Researcher: The binder, a nanobody, covers a largely polar patch of helices and neighbouring loops on a DUF937 domain-containing protein from a Chloroflexota bacterium.

The target is: MFPFDQNNPQMYEQYAQAYQSGDHSGLDHNQLLDHVTQFMQYAPPGMQSGVLQQVFAQMGPQQRATFAQQAPAEYPMNGNDPQQMAQSFQQMGQQRPDLLGQLLGPGGLMSSPMAKMALTSIAGLAAGQMLQRR

The starting nanobody is: QVQLQESGGGLVQPGGSLRLSCAASGSISSFLTMGWYRQAPGKQRELVAAITSGGSTYYADSVKGRFTISRDNAKNTVYLQMNSLKPEDTAVYYCTALRRGDYRLYWGQGTQVTVSS

The predicted pose of the binder on its target:
Amino acid sequence: MFPFDQNNPQMYEQYAQAYQSGDHSGLDHNQLLDHVTQFMQYAPPGMQSGVLQQVFAQMGPQQRATFAQQAPAEYPMNGNDPQQMAQSFQQMGQQRPDLLGQLLGPGGLMSSPMAKMALTSIAGLAAGQMLQRR
Amino acid sequence: QVQLQESGGGLVQPGGSLRLSCAASGSISSFLTMGWYRQAPGKQRELVAAITSGGSTYYADSVKGRFTISRDNAKNTVYLQMNSLKPEDTAVYYCTALRRGDYRLYWGQGTQVTVSS
């Protein structure tokens, strides 16, 4: 089960729509980070890996290179290998959600537009999978 | 400073029940999610159940229908009701809590659950 508020289907629709449209301007950065850190810690590992593989595969090469440059030394990432990036990001989110927060939070290592884009992609893909299920 | 203390473990017959409790010292109003992991001898630690501050829950497939997680925000406490226990449930059970704001992950010291004849 996805560890968002399962009794609030409007939140899932909001995240899925923001991902599909690319318009995350109405989403709160702190709330996105809260939900993504909960997803990375408590969602089924297979759902985590599937979502992250898609997120990094859909990034452009320059976005992946920027992301890899900012990755913590404990979780190195290769910007030329989206599958390896997803695997490393998953380990970071599971083991050190505090480092995920330092990377993608407001005022963190990634610029706010890029951080919100990454967070929205994760949250939106996860929510889309929940909405497709009955 | 956050400290998590588990209680309620012990020895129980197959088919029996136990209720685990985990009390957090400090301000629990800052926690996003609390949960339970378990680790059996020679095996990797696995997530058993989790509950968000909004009441959303997750359960491992191996415990669905038998275990129930709940949370008392006034007491800063999370509970795991374990029914229909099996020998395969034998493990040390660890409480976890994810702090809002800095996302530090806290772990309790663990409580032993043994399901055996």
């Amino acid at each position: 089960m996805f560890p968002f508020d399962q009794n609030n289907p409007q939140m899932y629709e909001q995240y899925a729509q923001a991902y599909q449209s690319g318009d995350h301007s109405g989403l709160d950065h702190n709330q996105l980070l809260d939900h993504v850190t909960q997803f990375m810690q408590y969602a089924p590992p297979g759902m985590q890996s599937g979502v992250l593989q898609q997120v990094f595969a859909q990034m452009g090469p320059q976005q992946r290179a920027t992301f890899a440059q900012q990755a913590p030394a404990e979780y190195p990432m290769n910007g030329n290998d989206p599958q390896q990036m997803a695997q490393s990001f998953q380990q970071m989110g599971q083991q050190r959600p505090d480092l995920l927060g330092q990377l993608l939070g407001p005022g963190g290592l990634m610029s706010s537009p890029m951080a919100k884009m990454a967070l929205t992609s994760i949250a939106g893909l996860a929510a889309g999978q929940m909405l497709q299920r009955r | 400073q956050v400290q998590l203390q588990e209680s309620g473990g012990g020895l129980v017959q197959p088919g029996g029940s136990l209720r685990l409790s985990c009390a957090a010292s400090g301000s629990i109003s800052s926690f996003l999610t609390m949960g339970w992991y378990r680790q059996a001898p020679g095996k990797q630690r696995e997530l058993v159940a989790a509950i968000t501050s909004g009441g959303s829950t997750y359960y491992a497939d191996s415990v669905k229908g038998r275990f129930t997680i709940s949370r008392d925000n006034a007491k800063n406490t999370v509970y795991l009701q374990m029914n229909s226990l099996k020998p395969e449930d034998t493990a040390v059970y660890y409480c976890t809590a994810l702090r809002r704001g800095d996302y530090r992950l806290y772990w309790g010291q663990g409580t032993q659950v043994t399901v055996s004849s």

Modeller: All structures and binding effects here come from computation rather than measurement. Numbering is sequential along each chain, not an antibody scheme. Swaps are always in the binder, and each design is compared with the template, the best so far.

Researcher: Thr52 in CDR2 grazes target Pro3 and Gln38. In CDR3, Arg100 pairs with target Asp34, while Tyr103 hydrogen-bonds to Asp34 and Asp98 and lies against the helices. Do T52A, R100D and Y103F compromise recognition?

Modeller: Yes, predicted recognition suffers badly. The nanobody docks differently, with Ala52 against target Asn7 and Pro9, Asp100 pairing with Arg134, and Phe103 near Tyr15. Reversing a charge and removing a hydroxyl may together release target Asp34.

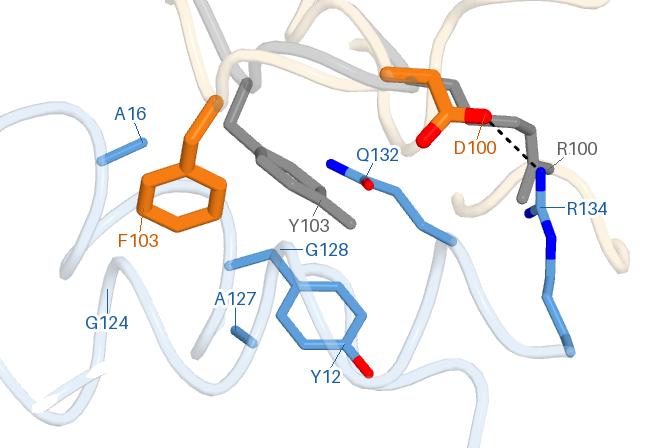
Y103F and R100D near target Ala16, Ala127 and Arg134, with old side chains gray, new ones orange and target residues blue. In every panel, a dashed line is a polar contact in that particular model; some don't hold up in repeat predictions, and the text doesn't count them.

Researcher: In CDR2, Ser56 bonds to the backbone of target Phe4 and Gln6, Thr57 brushes Met1 and Gln6, and Tyr58 rests on Met1. Should S56Y, T57L and Y58N go into affinity maturation?

Modeller: No, they seem to undermine predicted binding severely. No reliable pose emerges, so the cause is unclear.

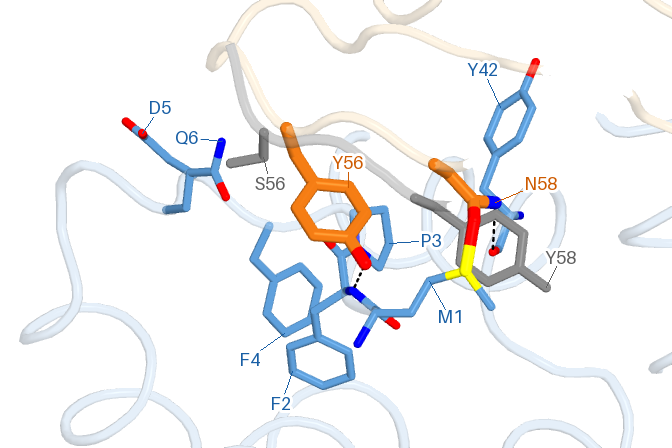
S56Y and Y58N with target Met1, Phe4, Gln6 and Tyr42.

Researcher: Leu32 in CDR1 touches target Asp34 and Gln38, Tyr58 touches Met1, and Leu98 in CDR3 meets Thr37, Gln38 and Pro97. Where does the L32P, Y58W, L98N design land?

Modeller: Far below the template in predicted binding, with its placement uncertain. Losing both leucines may strip away nonpolar contact.

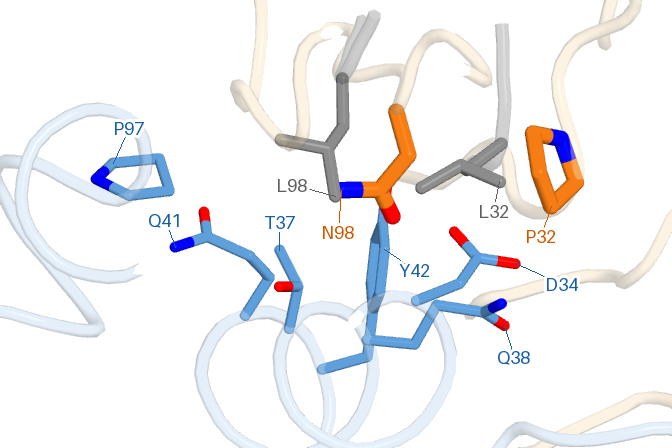
L98N and L32P with target Asp34, Gln38 and Pro97.

Researcher: Thr33 in CDR1 bonds to target Gln38 and touches Tyr42, while Ser56 and Tyr58 hold the target's N-terminal loop. Do T33L, S56Y and Y58N compromise recognition?

Modeller: No, predicted recognition improves, and this becomes the template. The pose shifts: binder Leu33 meets target Gln41 and Pro97, Tyr56 bonds to Gln6 and leans on Tyr42, and Asn58 bonds to Gln41, whose amide suits it. The same two CDR2 swaps fare badly alongside T57L, so their context matters.

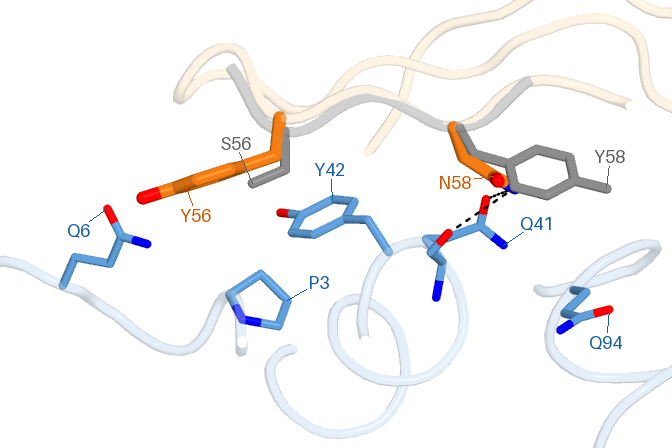
S56Y and Y58N with target Gln6, Gln41 and Tyr42.

Researcher: Tyr56 now bonds to target Gln6, and Tyr103 to Leu33, Asp34 and Thr37. Are Y56F and Y103K worth taking into maturation?

Modeller: No, modelled binding falls sharply. Phe56 keeps touching target Gln6 and Tyr42 but loses the hydrogen bond. Lys103 gains a salt bridge to target Asp34, which probably cannot replace tyrosine's broad contact.

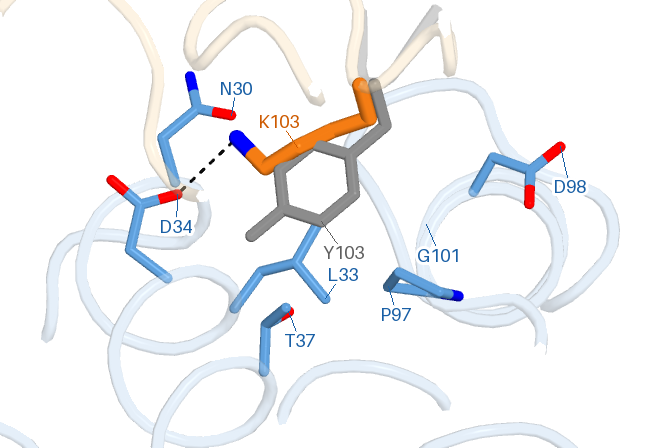
Y103K with target Leu33, Asp34 and Thr37.

Researcher: Thr52 sits against target Gln38 and Tyr42, and Leu105 in CDR3 against Asp98. Where do T52G and L105N put the design?

Modeller: Far below the template, by prediction. Gly52 has no lasting contact, Asn105 only skims target Pro97, and Tyr103 loses its bond to the Asp34 backbone. Both loops probably fit more loosely.

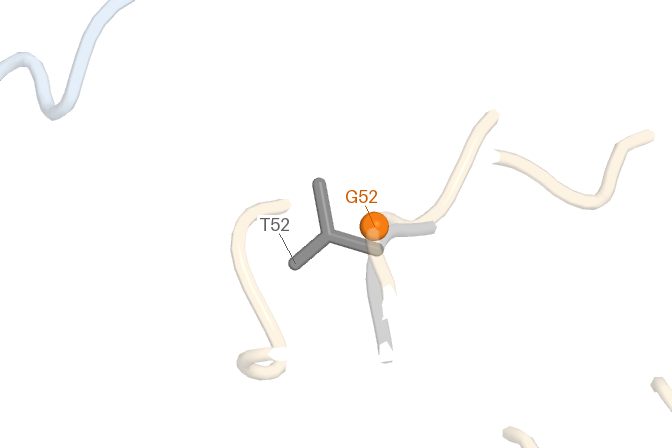
T52G, with no target residue near enough to draw.

Researcher: With Thr52 on target Gln38 and Tyr42, and Tyr103 bonded around Asp34, do T52A and Y103P hurt recognition?

Modeller: Yes, heavily, in the prediction, and no dependable pose is found. Proline lacks tyrosine's aromatic ring and hydroxyl and could distort CDR3, though alanine may contribute.

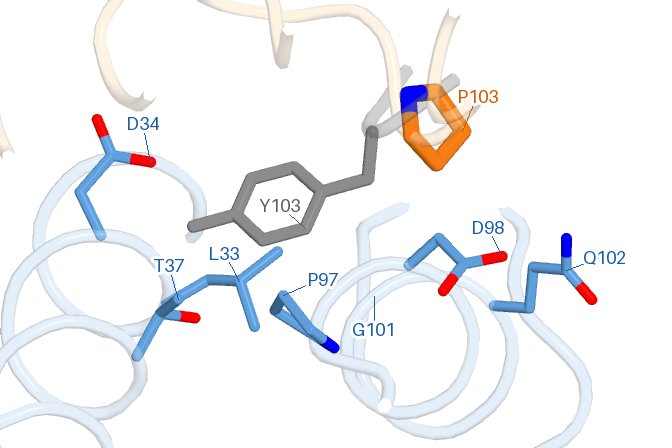
Y103P with target Leu33, Asp34 and Thr37.

Researcher: Leu98 lies on target Pro97 and Asp98, and Tyr103 on Leu33, Thr37 and Gly101. Should L98R and Y103L enter maturation?

Modeller: No, expected binding is far weaker, with the docking unresolved. Leucine cannot supply tyrosine's side-chain hydrogen bonds, and arginine may fit poorly against proline.

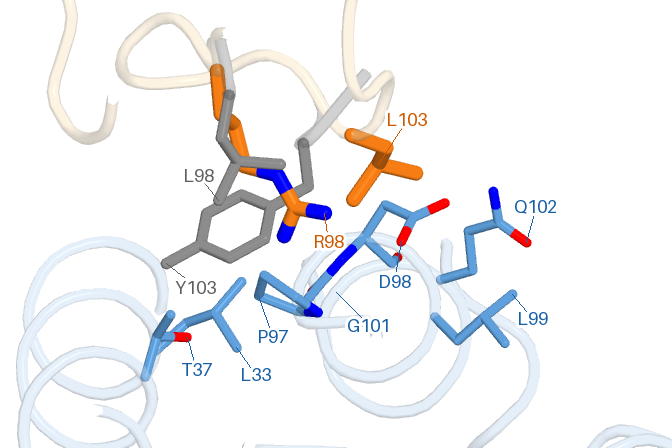
Y103L and L98R with target Thr37, Pro97 and Asp98.

Researcher: Binder Leu33 contacts target Gln41 and Pro97, while Thr57 hardly reaches Tyr42. Where does L33W with T57N land?

Modeller: Far lower in predicted binding, and in a different pose. Trp33 retains only target Pro97, and Asn57 makes no consistent contact. The bulky indole may not fit the previous arrangement.

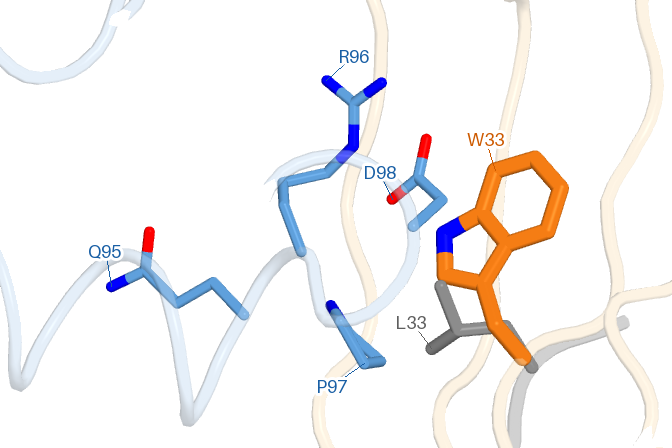
L33W with target Gln95, Arg96 and Pro97.

Researcher: Thr52 touches target Gln38, Tyr56 bonds to Gln6, and both meet Tyr42. Do T52N and Y56D compromise recognition?

Modeller: No, modelled recognition improves, and both swaps join the template. Asn52 bonds to target Gln38 and, through its backbone, to Tyr42, while Asp56 keeps the Gln6 bond and Tyr42 contact. The added hydrogen bonds plausibly help, though neither swap is tried alone.

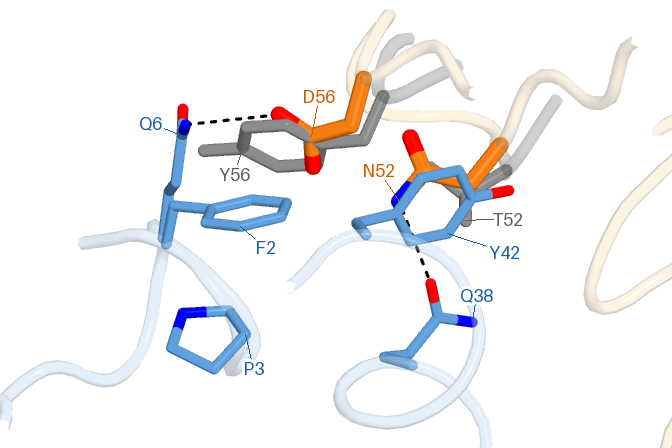
Y56D and T52N with target Gln6, Gln38 and Tyr42.

Researcher: Leu32 covers target Asp34, Thr37 and Gln38, Asn52 bonds to Gln38 and Tyr42, and Asn58 to the Gln41 backbone. Do L32R, N52L and N58Q belong in maturation?

Modeller: No, they look very damaging to predicted binding, and leave the pose in doubt. Leucine removes a bonding amide, and glutamine may overreach where asparagine fits.

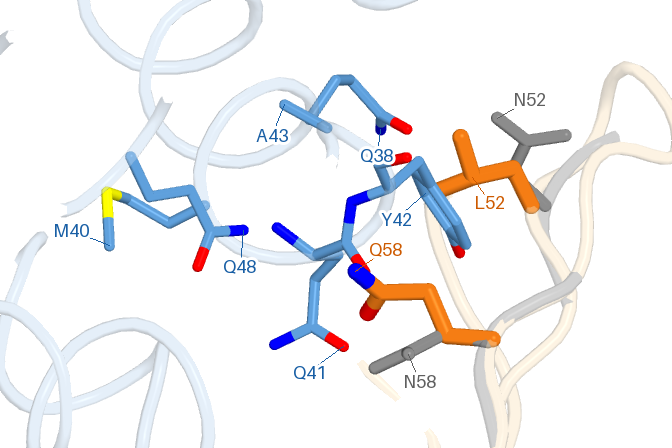
N58Q and N52L with target Gln38, Gln41 and Tyr42.

Researcher: Leu32 lies along that target helix, and Thr57 just grazes target Tyr42. How does L32R with T57F compare?

Modeller: It is predicted far below the template, without a trustworthy pose. Despite target Asp34 nearby, arginine may be a poor substitute for compact packing, though Phe57 could be responsible.

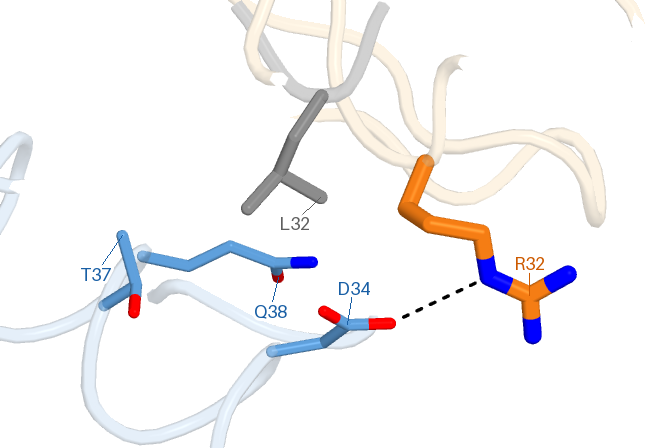
L32R with target Asp34, Thr37 and Gln38.

Researcher: Asn58 bonds to the target's Gln41 backbone, and Leu98 rests on Pro97 and Asp98. Do N58H and L98H impair recognition?

Modeller: Yes, predicted recognition drops steeply, and no clear pose forms. Histidine's rigid, polar ring may mimic neither the small amide nor the leucine.

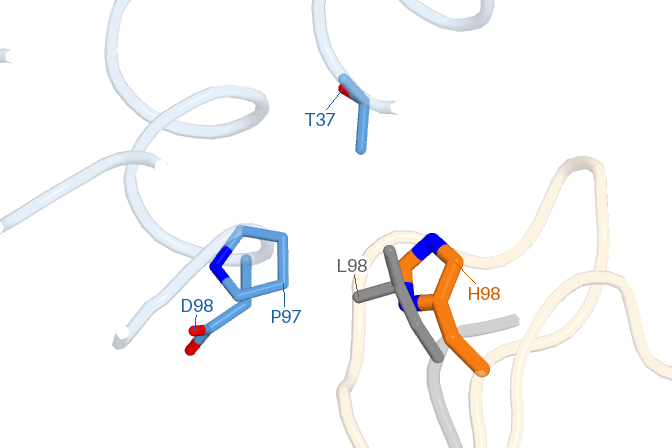
L98H with target Thr37, Pro97 and Asp98.

Researcher: Leu32 sits by target Asp34, Asp56 bonds to Gln6, and Leu98 meets Pro97. Should maturation include L32K, D56N and L98H?

Modeller: No, computed binding is much poorer and the placement unreliable. Again, polar replacements for both leucines may cost packing.

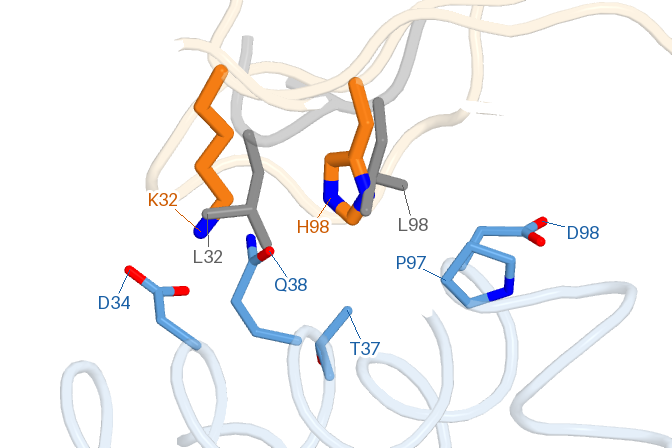
L98H and L32K with target Asp34, Gln38 and Pro97.

Researcher: Asp56 bonds to target Gln6, Arg100 pairs with Asp34, and Gly101 in CDR3 brushes Asn30. Where do D56T, R100L and G101Q land?

Modeller: Far beneath the template in predicted binding. Thr56 preserves its contacts, but Leu100 loses the salt bridge, Gln101 finds no stable partner, and Tyr103 loses its bonds to target Leu33 and Asp34. That points to a disturbed CDR3.

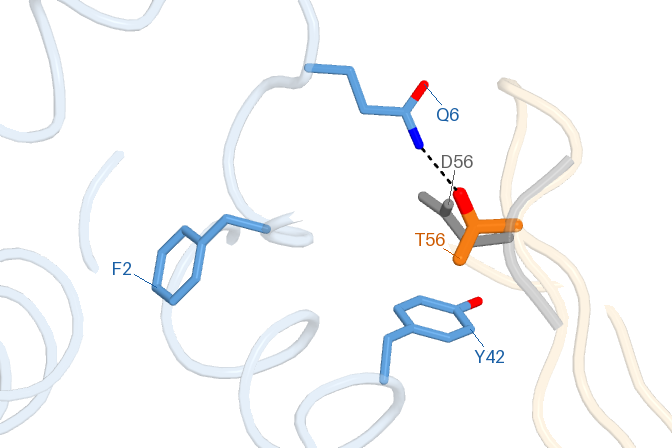
D56T with target Phe2, Gln6 and Tyr42.

Researcher: Binder Leu33 touches target Gln41, and Asp56 engages Gln6 and Tyr42. Do L33N and D56S compromise recognition?

Modeller: Yes, greatly, as modelled. Asn33 bonds to target Gln38 and Ser56 to the Gln6 backbone, but the pose shifts, and framework Tyr37 and Leu47 lose their bonds to target Gln95. Those losses may outweigh the gains.

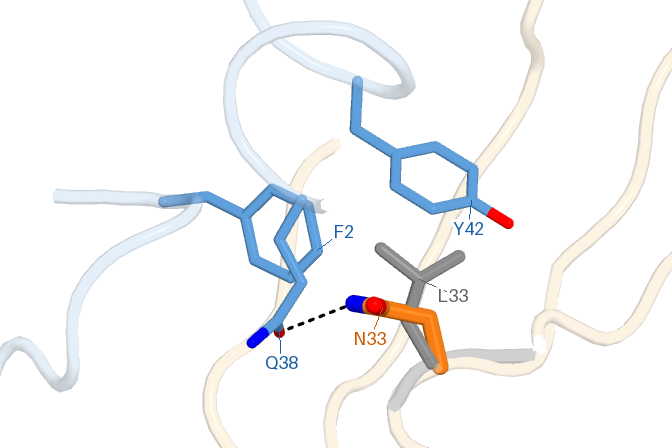
L33N with target Phe2, Gln38 and Tyr42.

Researcher: Again starting from binder Leu33 on target Gln41 and Asp56 on Gln6 and Tyr42, should L33T and D56W go into maturation?

Modeller: Yes, they seem to boost predicted binding and give a new template. The restored Thr33 bonds to target Tyr42, and Trp56 spreads over Met1 and Tyr42. Binder Ala50 and the Ile51 backbone also reach that tyrosine, so enclosing it more fully probably helps.

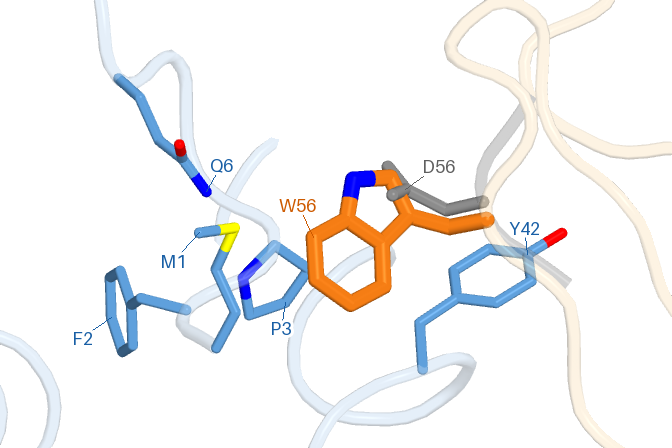
D56W with target Met1, Gln6 and Tyr42.

Researcher: Leu32 covers target Asp34, Thr37 and Gln38, and Thr33 bonds to Tyr42. Where does L32E with T33V land?

Modeller: Far below the template in expected binding, with no convincing pose. Glutamate may repel target Asp34, and valine lacks threonine's hydroxyl.

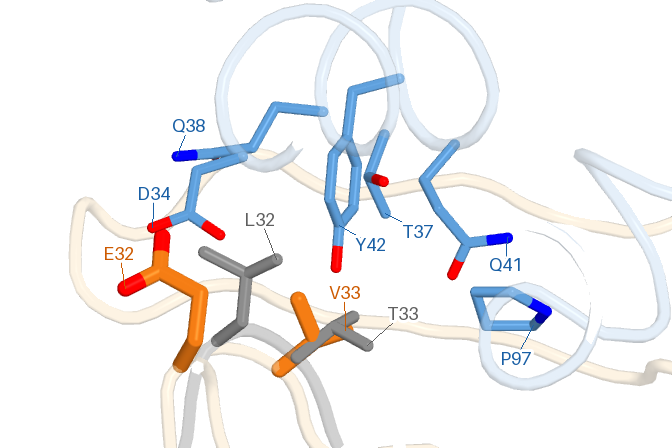
T33V and L32E with target Asp34, Gln38 and Tyr42.

Researcher: Which design is best overall?

Modeller: The template carrying T52N, S56W and Y58N relative to the start. Its modelled interface is confident, and its predicted binding is far better than the starting nanobody's.

Its sequence is: QVQLQESGGGLVQPGGSLRLSCAASGSISSFLTMGWYRQAPGKQRELVAAINSGGWTNYADSVKGRFTISRDNAKNTVYLQMNSLKPEDTAVYYCTALRRGDYRLYWGQGTQVTVSS

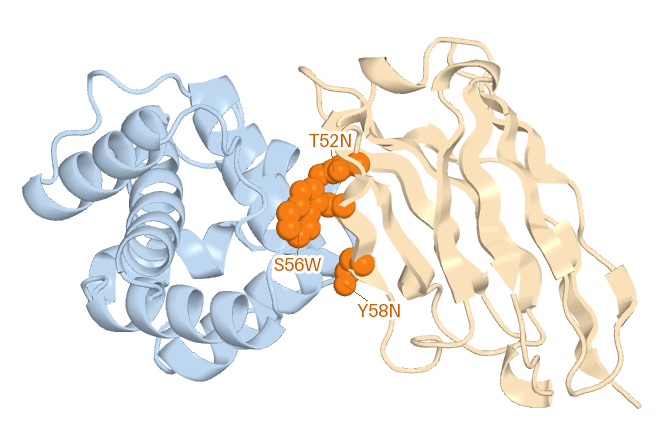
The final complex, with the target pale blue, the binder pale orange and side chains that differ from the start as orange spheres.

Researcher: What does this target want from a binder?

Modeller: The predictions favor surrounding target Tyr42 with a hydroxyl at binder position 33, a large aromatic at 56, and asparagines at 52 and 58 that also bond to target Gln38 and Gln41. Positions 33 and 56 accept other chemistry in some combinations.

They also favor Tyr103 for packing and hydrogen bonding around target Asp34, and keeping Arg100 and Gly101 nearby. Binder leucines at 32, 98 and 105 cover the target's helix and its Pro97 and Asp98 region, while framework Tyr37 and Leu47 hold target Gln95.

Since swaps always come in groups, individual blame is uncertain. Still, the predictions argue against charged or polar replacements for those leucines, replacing Tyr103 or Thr57, shrinking position 52, and gaining a new polar contact at the cost of the surrounding fit.